The starting design was a 67-residue minibinder that laid two helices against a DUF4387 domain-containing protein from Jannaschia, covering several strands and a short helical turn of that target. All the complexes described here were modelled, and every binding outcome is a prediction drawn from them rather than a measurement.

Target sequence: MSELGQIVERIRSKNAGPFWITIDIFCNADGYERVVVIPTEVFAERLRASGLKRFDLPELNVVKISLPRPQIQGSARDRDMHGAALANVLTGMPVL

Starting design: SPEEQIEQLEELEDIVLEAAIAVEEASEGMSSEERKIVKRIAKIILSSIMDIIRSLLDDLEDEIESN

Predicted structure:
């Protein structure tokens, strides 16, 4: 059992406007083959999110996930923290 | 500065990712044969650009870590 962060080269997350967060999972070819087969609902459960948009970019070995921003905290600082923290949440995700 | 150069390279990285999405969307209306050709060209061009961006990011990140 490995963690996602051990399989991939890099995970980057950031705000995409005020209502969306994007997460980019950068892989080499071997890592991509392991990541691309992970069902979208596994990512959704790990992130505690719904309404995910997923883009598999095999030309670049990238899986891109966009999700609605959580509306629980209202400050701008909380918004920025949530965007950065989601990459860390995925980094620790167990993968077979 | 290295930090500013990293930010600029990450913006370029975003542009390459958006280009890859645009290729996927544009290819959906193509025949199977046309889609294979377009995706092969996109892979050659976009992965080459991304490799350069990643190499430059690695160099800048190493420079910061060594200071």
């Amino acid at each position: 059992m490995s963690e996602l962060g051990q399989i991939v080269e890099r995970i980057r997350s950031k705000n995409a406007g005020p209502f969306w967060i994007t997460i980019d999972i950068f892989c080499n070819a071997d890592g991509y083959e392991r990541v691309v087969v992970i069902p979208t609902e596994v990512f959704a459960e790990r992130l505690r999110a719904s309404g995910l948009k997923r883009f598999d970019l095999p030309e670049l070995n990238v899986v891109k996930i966009s999700l609605p921003r959580p509306q629980i905290q209202g400050s701008a600082r909380d918004r920025d923290m949530h965007g950065a923290a989601l990459a860390n949440v995925l980094t620790g995700m167990p993968v077979l | 500065s290295p930090e500013e150069q990293i930010e600029q390279l990450e913006e370029l990285e975003d542009i390459v990712l958006e280009a890859a999405i645009a290729v996927e969307e544009a290819s959906e209306g193509m025949s199977s044969e046309e889609r294979k050709i377009v995706k092969r060209i996109a892979k050659i061009i976009l992965s080459s650009i991304m490799d350069i961006i990643r190499s430059l990011l690695d160099d800048l990140e190493d420079e910061i870590e060594s200071n």

Helix 1 made most of the interface. Its acidic E10, E13 and D14 formed salt bridges to a basic patch of target R10, R12 and K14, although D14 also lay near the like-charged target D24. Farther along, binder V16, L17, A20 and I21 covered a largely hydrophobic surface including target F26, F55, L57, L60 and V62, and binder E24 sat close to target E59. On helix 2, K43 rested against target E59, M50 met target L60, and R54 lay near the positive target R10.

With E10D+A20T+K39E, predicted binding came out far weaker than for the starting design. Binder D10 kept the salt bridge to target R10 and added R12, while T20 touched target L60 where alanine had touched L57. Binder residue 39 lost its faint contact with target E59. A polar threonine on a hydrophobic surface, or a new acid near E59, may have been costly.

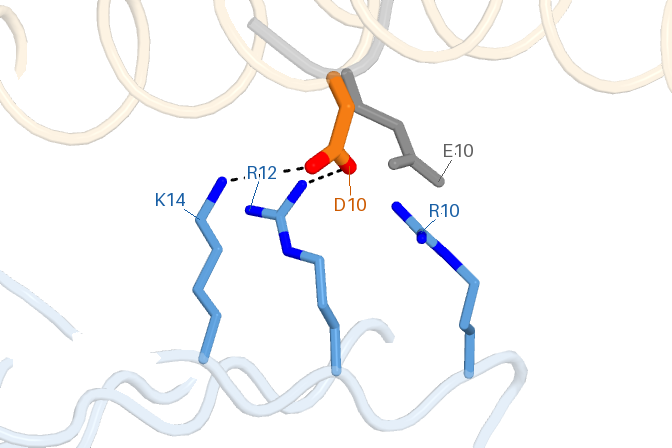
E10D, with the old side chain in gray, the new one in orange, and target R10, R12 and K14 in blue. Each close-up shows one of several predicted models, with close polar atoms joined by dashes; a bond that most other predictions lack is treated as absent in the text.

The D14Q+K39M mutant was about level with the starting design in computed binding and was not kept. Binder Q14 gave up the salt bridges to target R12 and K14 and hydrogen-bonded to target D24 and K64, while M39 only grazed target E59, as lysine had. Replacing the repulsion from D24 with a hydrogen bond plausibly offset the lost charge pairing.

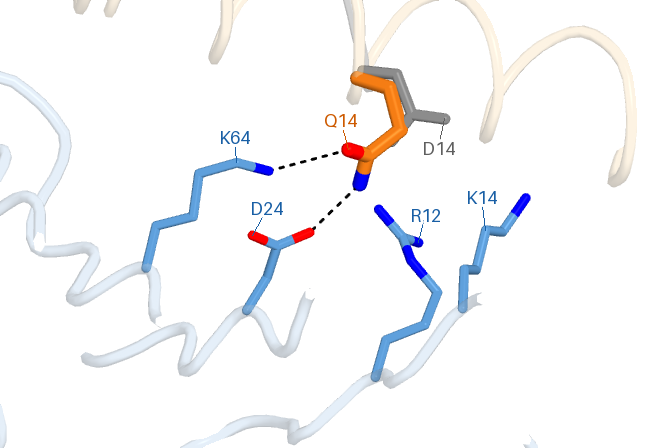
D14Q beside target R12, K14, D24 and K64.

The E13F+L17E+I21R mutant was expected to bind much less avidly than the starting design. Binder F13 still lay against target F26 but could not form salt bridges to R10 and R12. Binder E17 paired with target K64, yet lost leucine's contacts with F26 and V62 and brought a negative charge up to D24. Binder R21 left target L57 and sat near the positive K64. Charging the hydrophobic middle of the interface probably hurt.

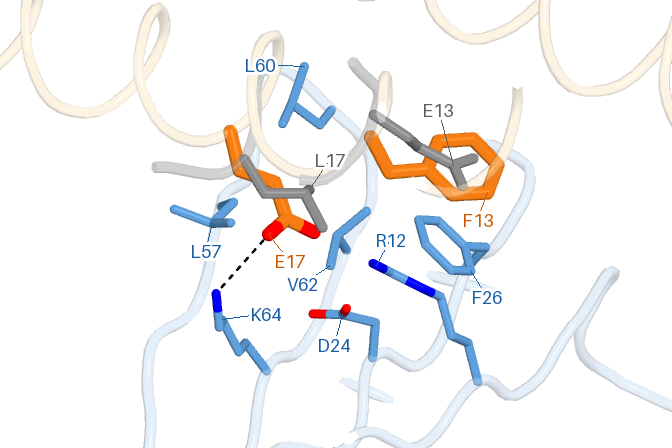
L17E and E13F among target R12, D24, F26, V62 and K64.

Once V16L+L17F+K43E was introduced into the starting design, the modelled interaction weakened sharply. Binder L16 barely reached target L60, on which valine had rested. Binder F17 spread onto target L57 and L60, while I21 lost its own contact with target L57, suggesting that the ring crowded its neighbours. Binder E43 stayed against target E59, now acid against acid.

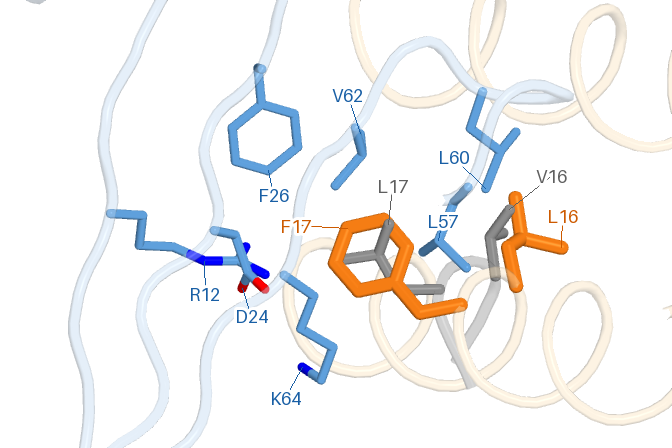
L17F and V16L with target D24, F26, L57, L60 and V62.

A20M+E28K was predicted to favor complex formation over the starting design, and this mutant became the best design so far. Where alanine had touched only target L57, binder M20 extended across L57, E59 and L60. Salt bridges also appeared from binder E18 to target K64 and from binder K39 to target E59. Binder residue 28 had no lasting target contact before or after, so methionine's wider coverage seemed the likelier cause, though the swaps were not tested apart.

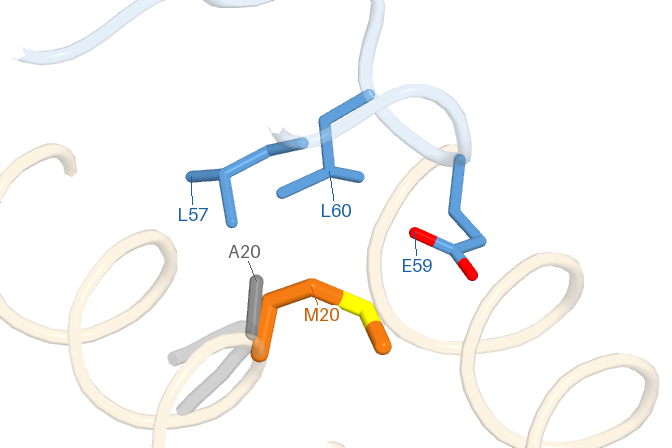
A20M next to target L57, E59 and L60.

With I21D+K43R, computed binding came out far weaker than for the best design so far. Binder D21 formed a salt bridge to target K64 but gave up isoleucine's packing against F55, L57 and K64, and binder E18 lost its bridge to that lysine. Binder R43 leaned on target E59 as before. The new charge pair apparently could not replace the hydrophobic contact.

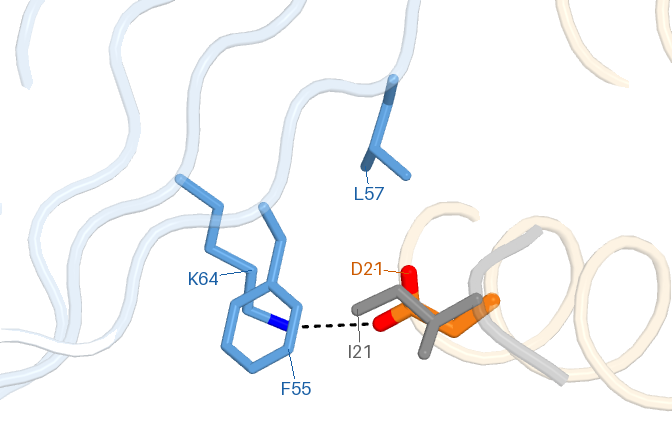
I21D facing target F55, L57 and K64.

The E13M+K39R mutant was a weaker predicted binder than the best design so far. Binder M13 stayed against target R12 and F26 without glutamate's salt bridges to R10 and R12, and binder R39 only brushed target E59, with which lysine had paired. Binder E10 and E61 picked up bridges to the target arginines, but E18 lost its link to target K64. The exchange seemed unfavorable on balance.

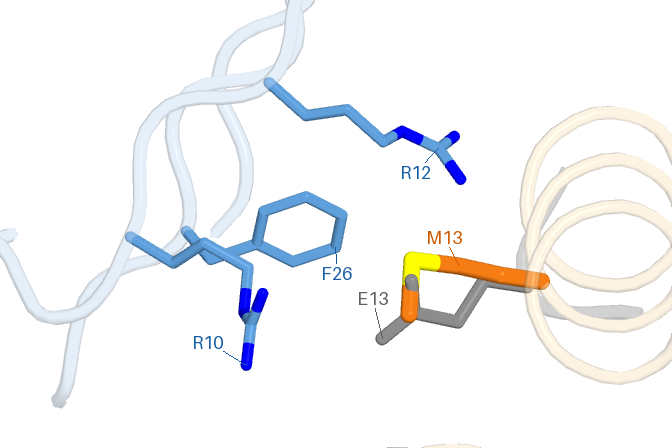
E13M with target R10, R12 and F26.

The L17F+I21L+S47Y mutant was expected to bind far less avidly than the best design so far. It could not be placed reliably on the target, so its contacts were unknown. Binder L17 and I21 had covered target F26, F55, L57 and V62, and S47 had skimmed E59 and L60. Added rings and a reshaped side chain at 21 may have spoiled that close fit.

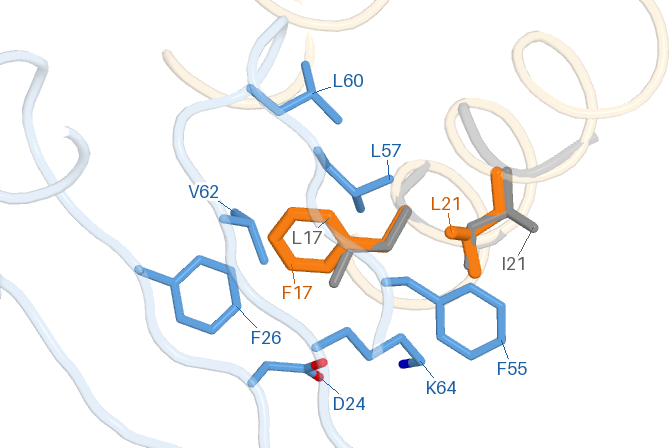
L17F and I21L laid onto the earlier design's pose, near target F26, F55, L57 and V62.

Once E13Q+D14W+R54L was introduced into the best design so far, the predicted interaction weakened greatly. Binder Q13 kept only target F26, W14 merely rested on target K14, and L54 lost arginine's salt bridge to target E9. New bridges from binder E11 and E61 apparently did not make up for removing the acids at 13 and 14 together from opposite the basic patch.

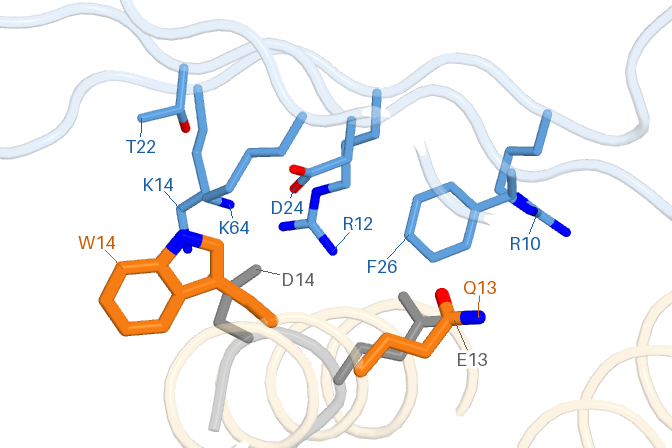
D14W and E13Q near target R10, R12, K14, D24 and F26.

D14L+V16E+I21Y was computed to strongly disfavor complex formation relative to the best design so far. No dependable bound arrangement emerged, so only the old contacts offered clues. The swaps removed the acid paired with target R12 and K14, put a charge beside target L60, and set a large ring where isoleucine had fitted against target F55 and L57.

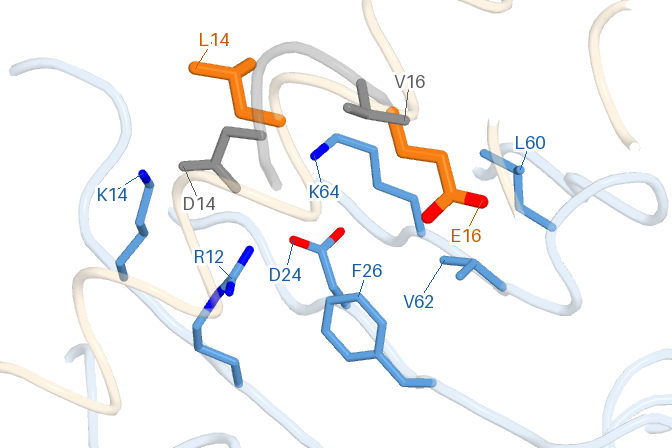
D14L and V16E overlaid on the earlier design's pose, with target R12, K14, D24 and L60.

With L17V+M20L+I21F, modelled binding came out far weaker than for the best design so far. The shorter binder V17 kept target F26 and V62 but lost D24 and L57. Binder L20 retained methionine's partners, while F21 held target F55 and K64 but let go of L57. Since every swap was hydrophobic, the result suggested that side-chain shape mattered here too.

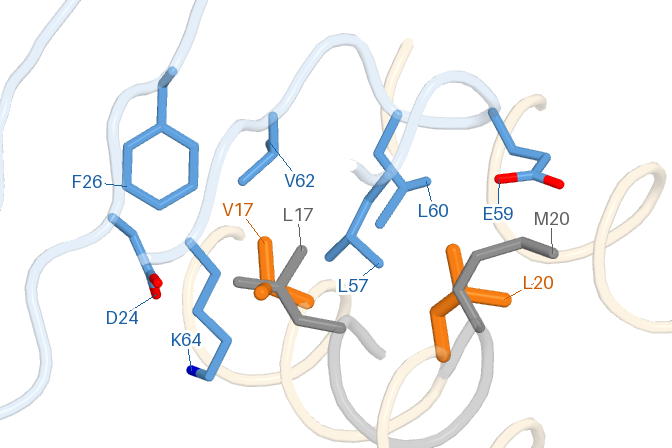
L17V and M20L against target F26, L57, E59, L60 and V62.

The E10D+E13Q+S47F mutant was predicted to be a weaker binder than the best design so far. Binder D10 gained salt bridges to target R10 and R12, Q13 held those arginines by hydrogen bonds in place of salt bridges, and F47 settled on target L60, which serine had hardly reached. The lost charge at 13 or the bulk at 47 may have cost something, but the contacts did not clearly explain the decline.

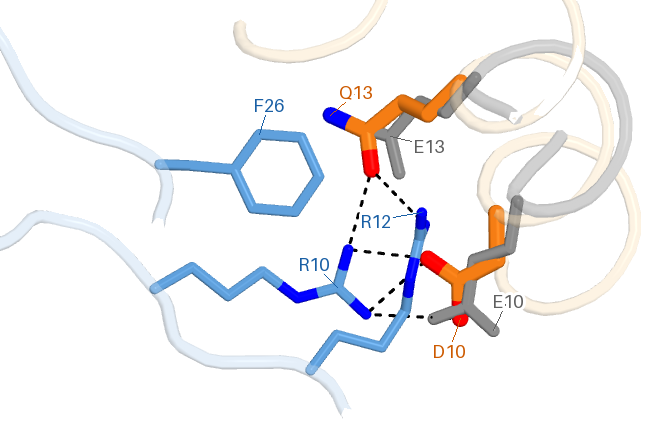
E13Q and E10D beside target R10, R12 and F26.

The E10R+E13Q+K39R mutant was expected to bind less avidly than the best design so far. The binder's new arginine at 10 lay against target R12, as glutamate had, but now shared its charge. Binder Q13 traded its salt bridges for a hydrogen bond to target R12, and R39 preserved the pairing with target E59. Making the binder more positive opposite the basic patch was the probable penalty.

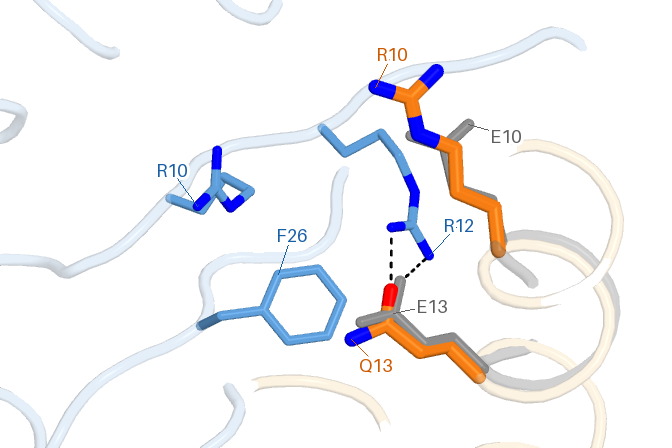
E13Q and E10R facing target R10, R12 and F26.

Once E10D+R54N was introduced, the computed interaction persisted about unaltered, and the best design so far stayed in place. Binder D10 added salt bridges to target R12 and K14. Binder N54 gave up the bridge to target E9 but replaced the repulsion from target R10 with a hydrogen bond. Gains and losses may have cancelled, and E10D now looked an unlikely sole cause of the earlier declines.

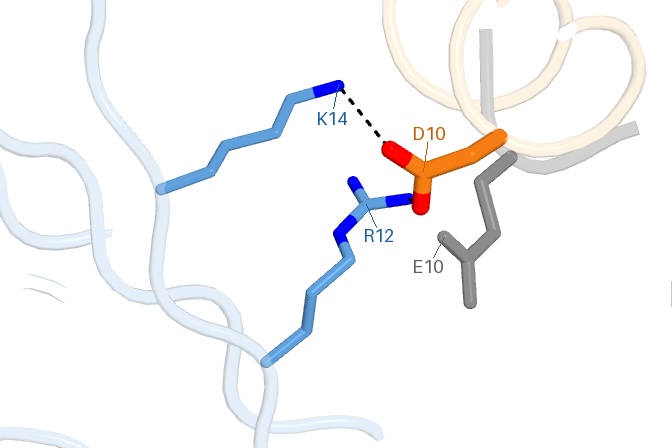
E10D with target R12 and K14.

L17I+S47G+I49M was predicted to favor complex formation over the best design so far, and all three swaps were carried forward. Binder I17 kept target D24 and F26 but lost L57 and V62. Like the residues they replaced, binder G47 only skimmed target E59 and L60, and M49 had no stable target contact. Elsewhere, binder V16 and M50 closed onto target L60, and R54 hydrogen-bonded to the backbone of target C27. The helices may have seated better, since the swapped residues' own contacts did not explain the gain.

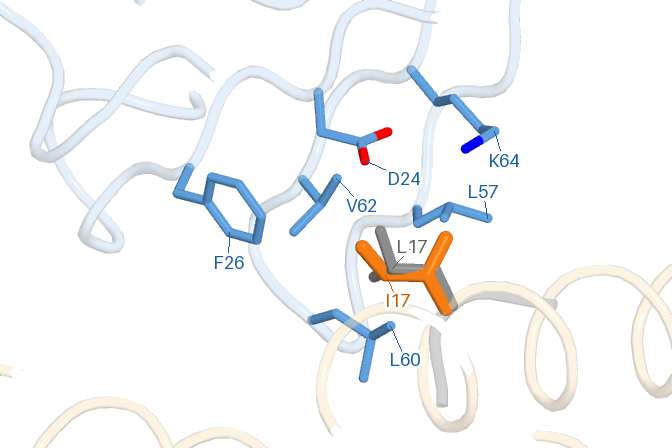
L17I among target D24, F26, L57, L60 and V62.

With I21A+K39R, predicted binding came out far weaker than for the best design so far. Binder A21 still touched target F55 but no longer reached L57 or K64, while R39 turned a glancing contact with target E59 into a salt bridge. The lost packing at 21 was the likelier cause, in keeping with the other mutants that had replaced this isoleucine.

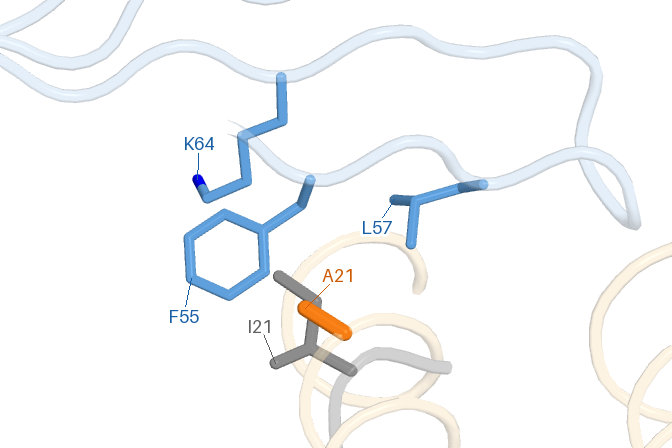
I21A next to target F55, L57 and K64.

The E13Q+E24Q+R54N mutant was a stronger predicted binder than the best design so far and took its place. Binder Q13 stayed on target F26 and exchanged its salt bridges for a hydrogen bond to R12. Binder Q24 hydrogen-bonded to the backbone of target D56, where glutamate had made no lasting contact. Binder N54 lost arginine's backbone hydrogen bonds and its bridge to target E9, but also its repulsion from target R10, against which the binder's own L57 now packed. Because E13Q had also appeared in losing mutants and R54N in a neutral one, Q24 or the combination may have made the difference.

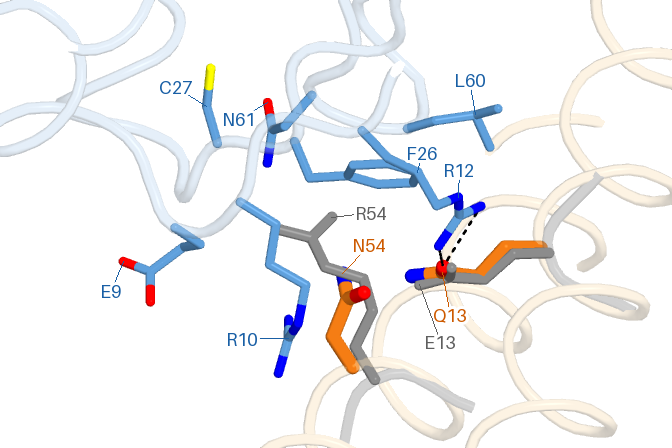
R54N and E13Q with target E9, R10, R12, F26 and C27.

The K39R+L57I mutant was expected to bind about as well as the best design so far and was not adopted. Binder R39 formed a salt bridge to target E59, which lysine had only grazed, and I57 lay against target R10 just as leucine had. The added bridge seemed to be worth little, as is common for charge pairs at the edge of an interface.

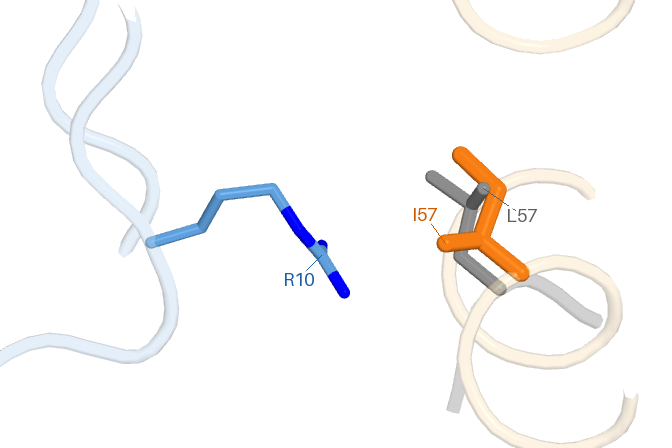
Binder swap L57I beside target R10.

Once D14R+N54L was introduced into the best design so far, the modelled interaction weakened severely, leaving no trustworthy placement from which to read contacts. Binder D14 had paired with target R12 and K14, so an arginine there probably turned attraction into repulsion. Binder N54 had only lightly touched target R10 and F26, but a cost from the leucine could not be excluded.

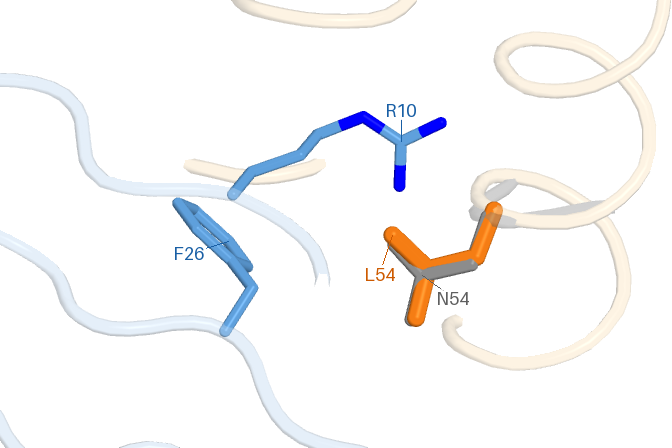
N54L superimposed on the earlier design's pose, near target R10 and F26.

The best design overall carried E13Q+L17I+A20M+E24Q+E28K+S47G+I49M+R54N. It was predicted to bind far better than the starting design, and its interface was modelled with confidence.

Final design: SPEEQIEQLEELQDIVIEAMIAVQEASKGMSSEERKIVKRIAKIILGSMMDIINSLLDDLEDEIESN

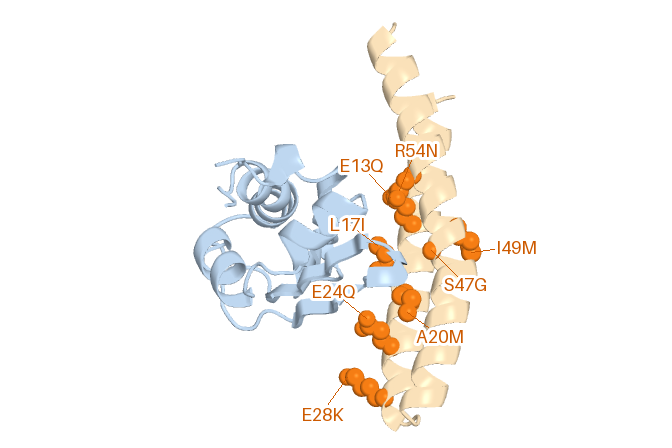
The whole final complex, with the target in pale blue, the binder in pale orange, and side chains that differ from the start as orange spheres.

Against this target, the predictions favored a closely fitted aliphatic stripe on binder helix 1: V16 on target L60, I17 on F26 and V62, M20 across L57, E59 and L60, and I21 on F55, L57 and K64. Binder M50 backed it from helix 2 by covering target F26 and L60. Every mutant that replaced I21 or V16, or put a ring, an acid or valine at 17, fared far worse, though always alongside other swaps.

Opposite target R10, R12 and K14, the predictions favored acidic or hydrogen-bonding side chains, supplied by binder E10, Q13, D14, D58 and E61. Neutral amides suited binder position 24, within reach of the target D56 backbone, and position 54, beside target R10, while a salt bridge from position 39 appeared dispensable. The models argued against positive charge at binder positions 10 and 14, hydrophobic replacements at 13, 14 and 54, aromatic bulk at 47, and any charge within the hydrophobic stripe.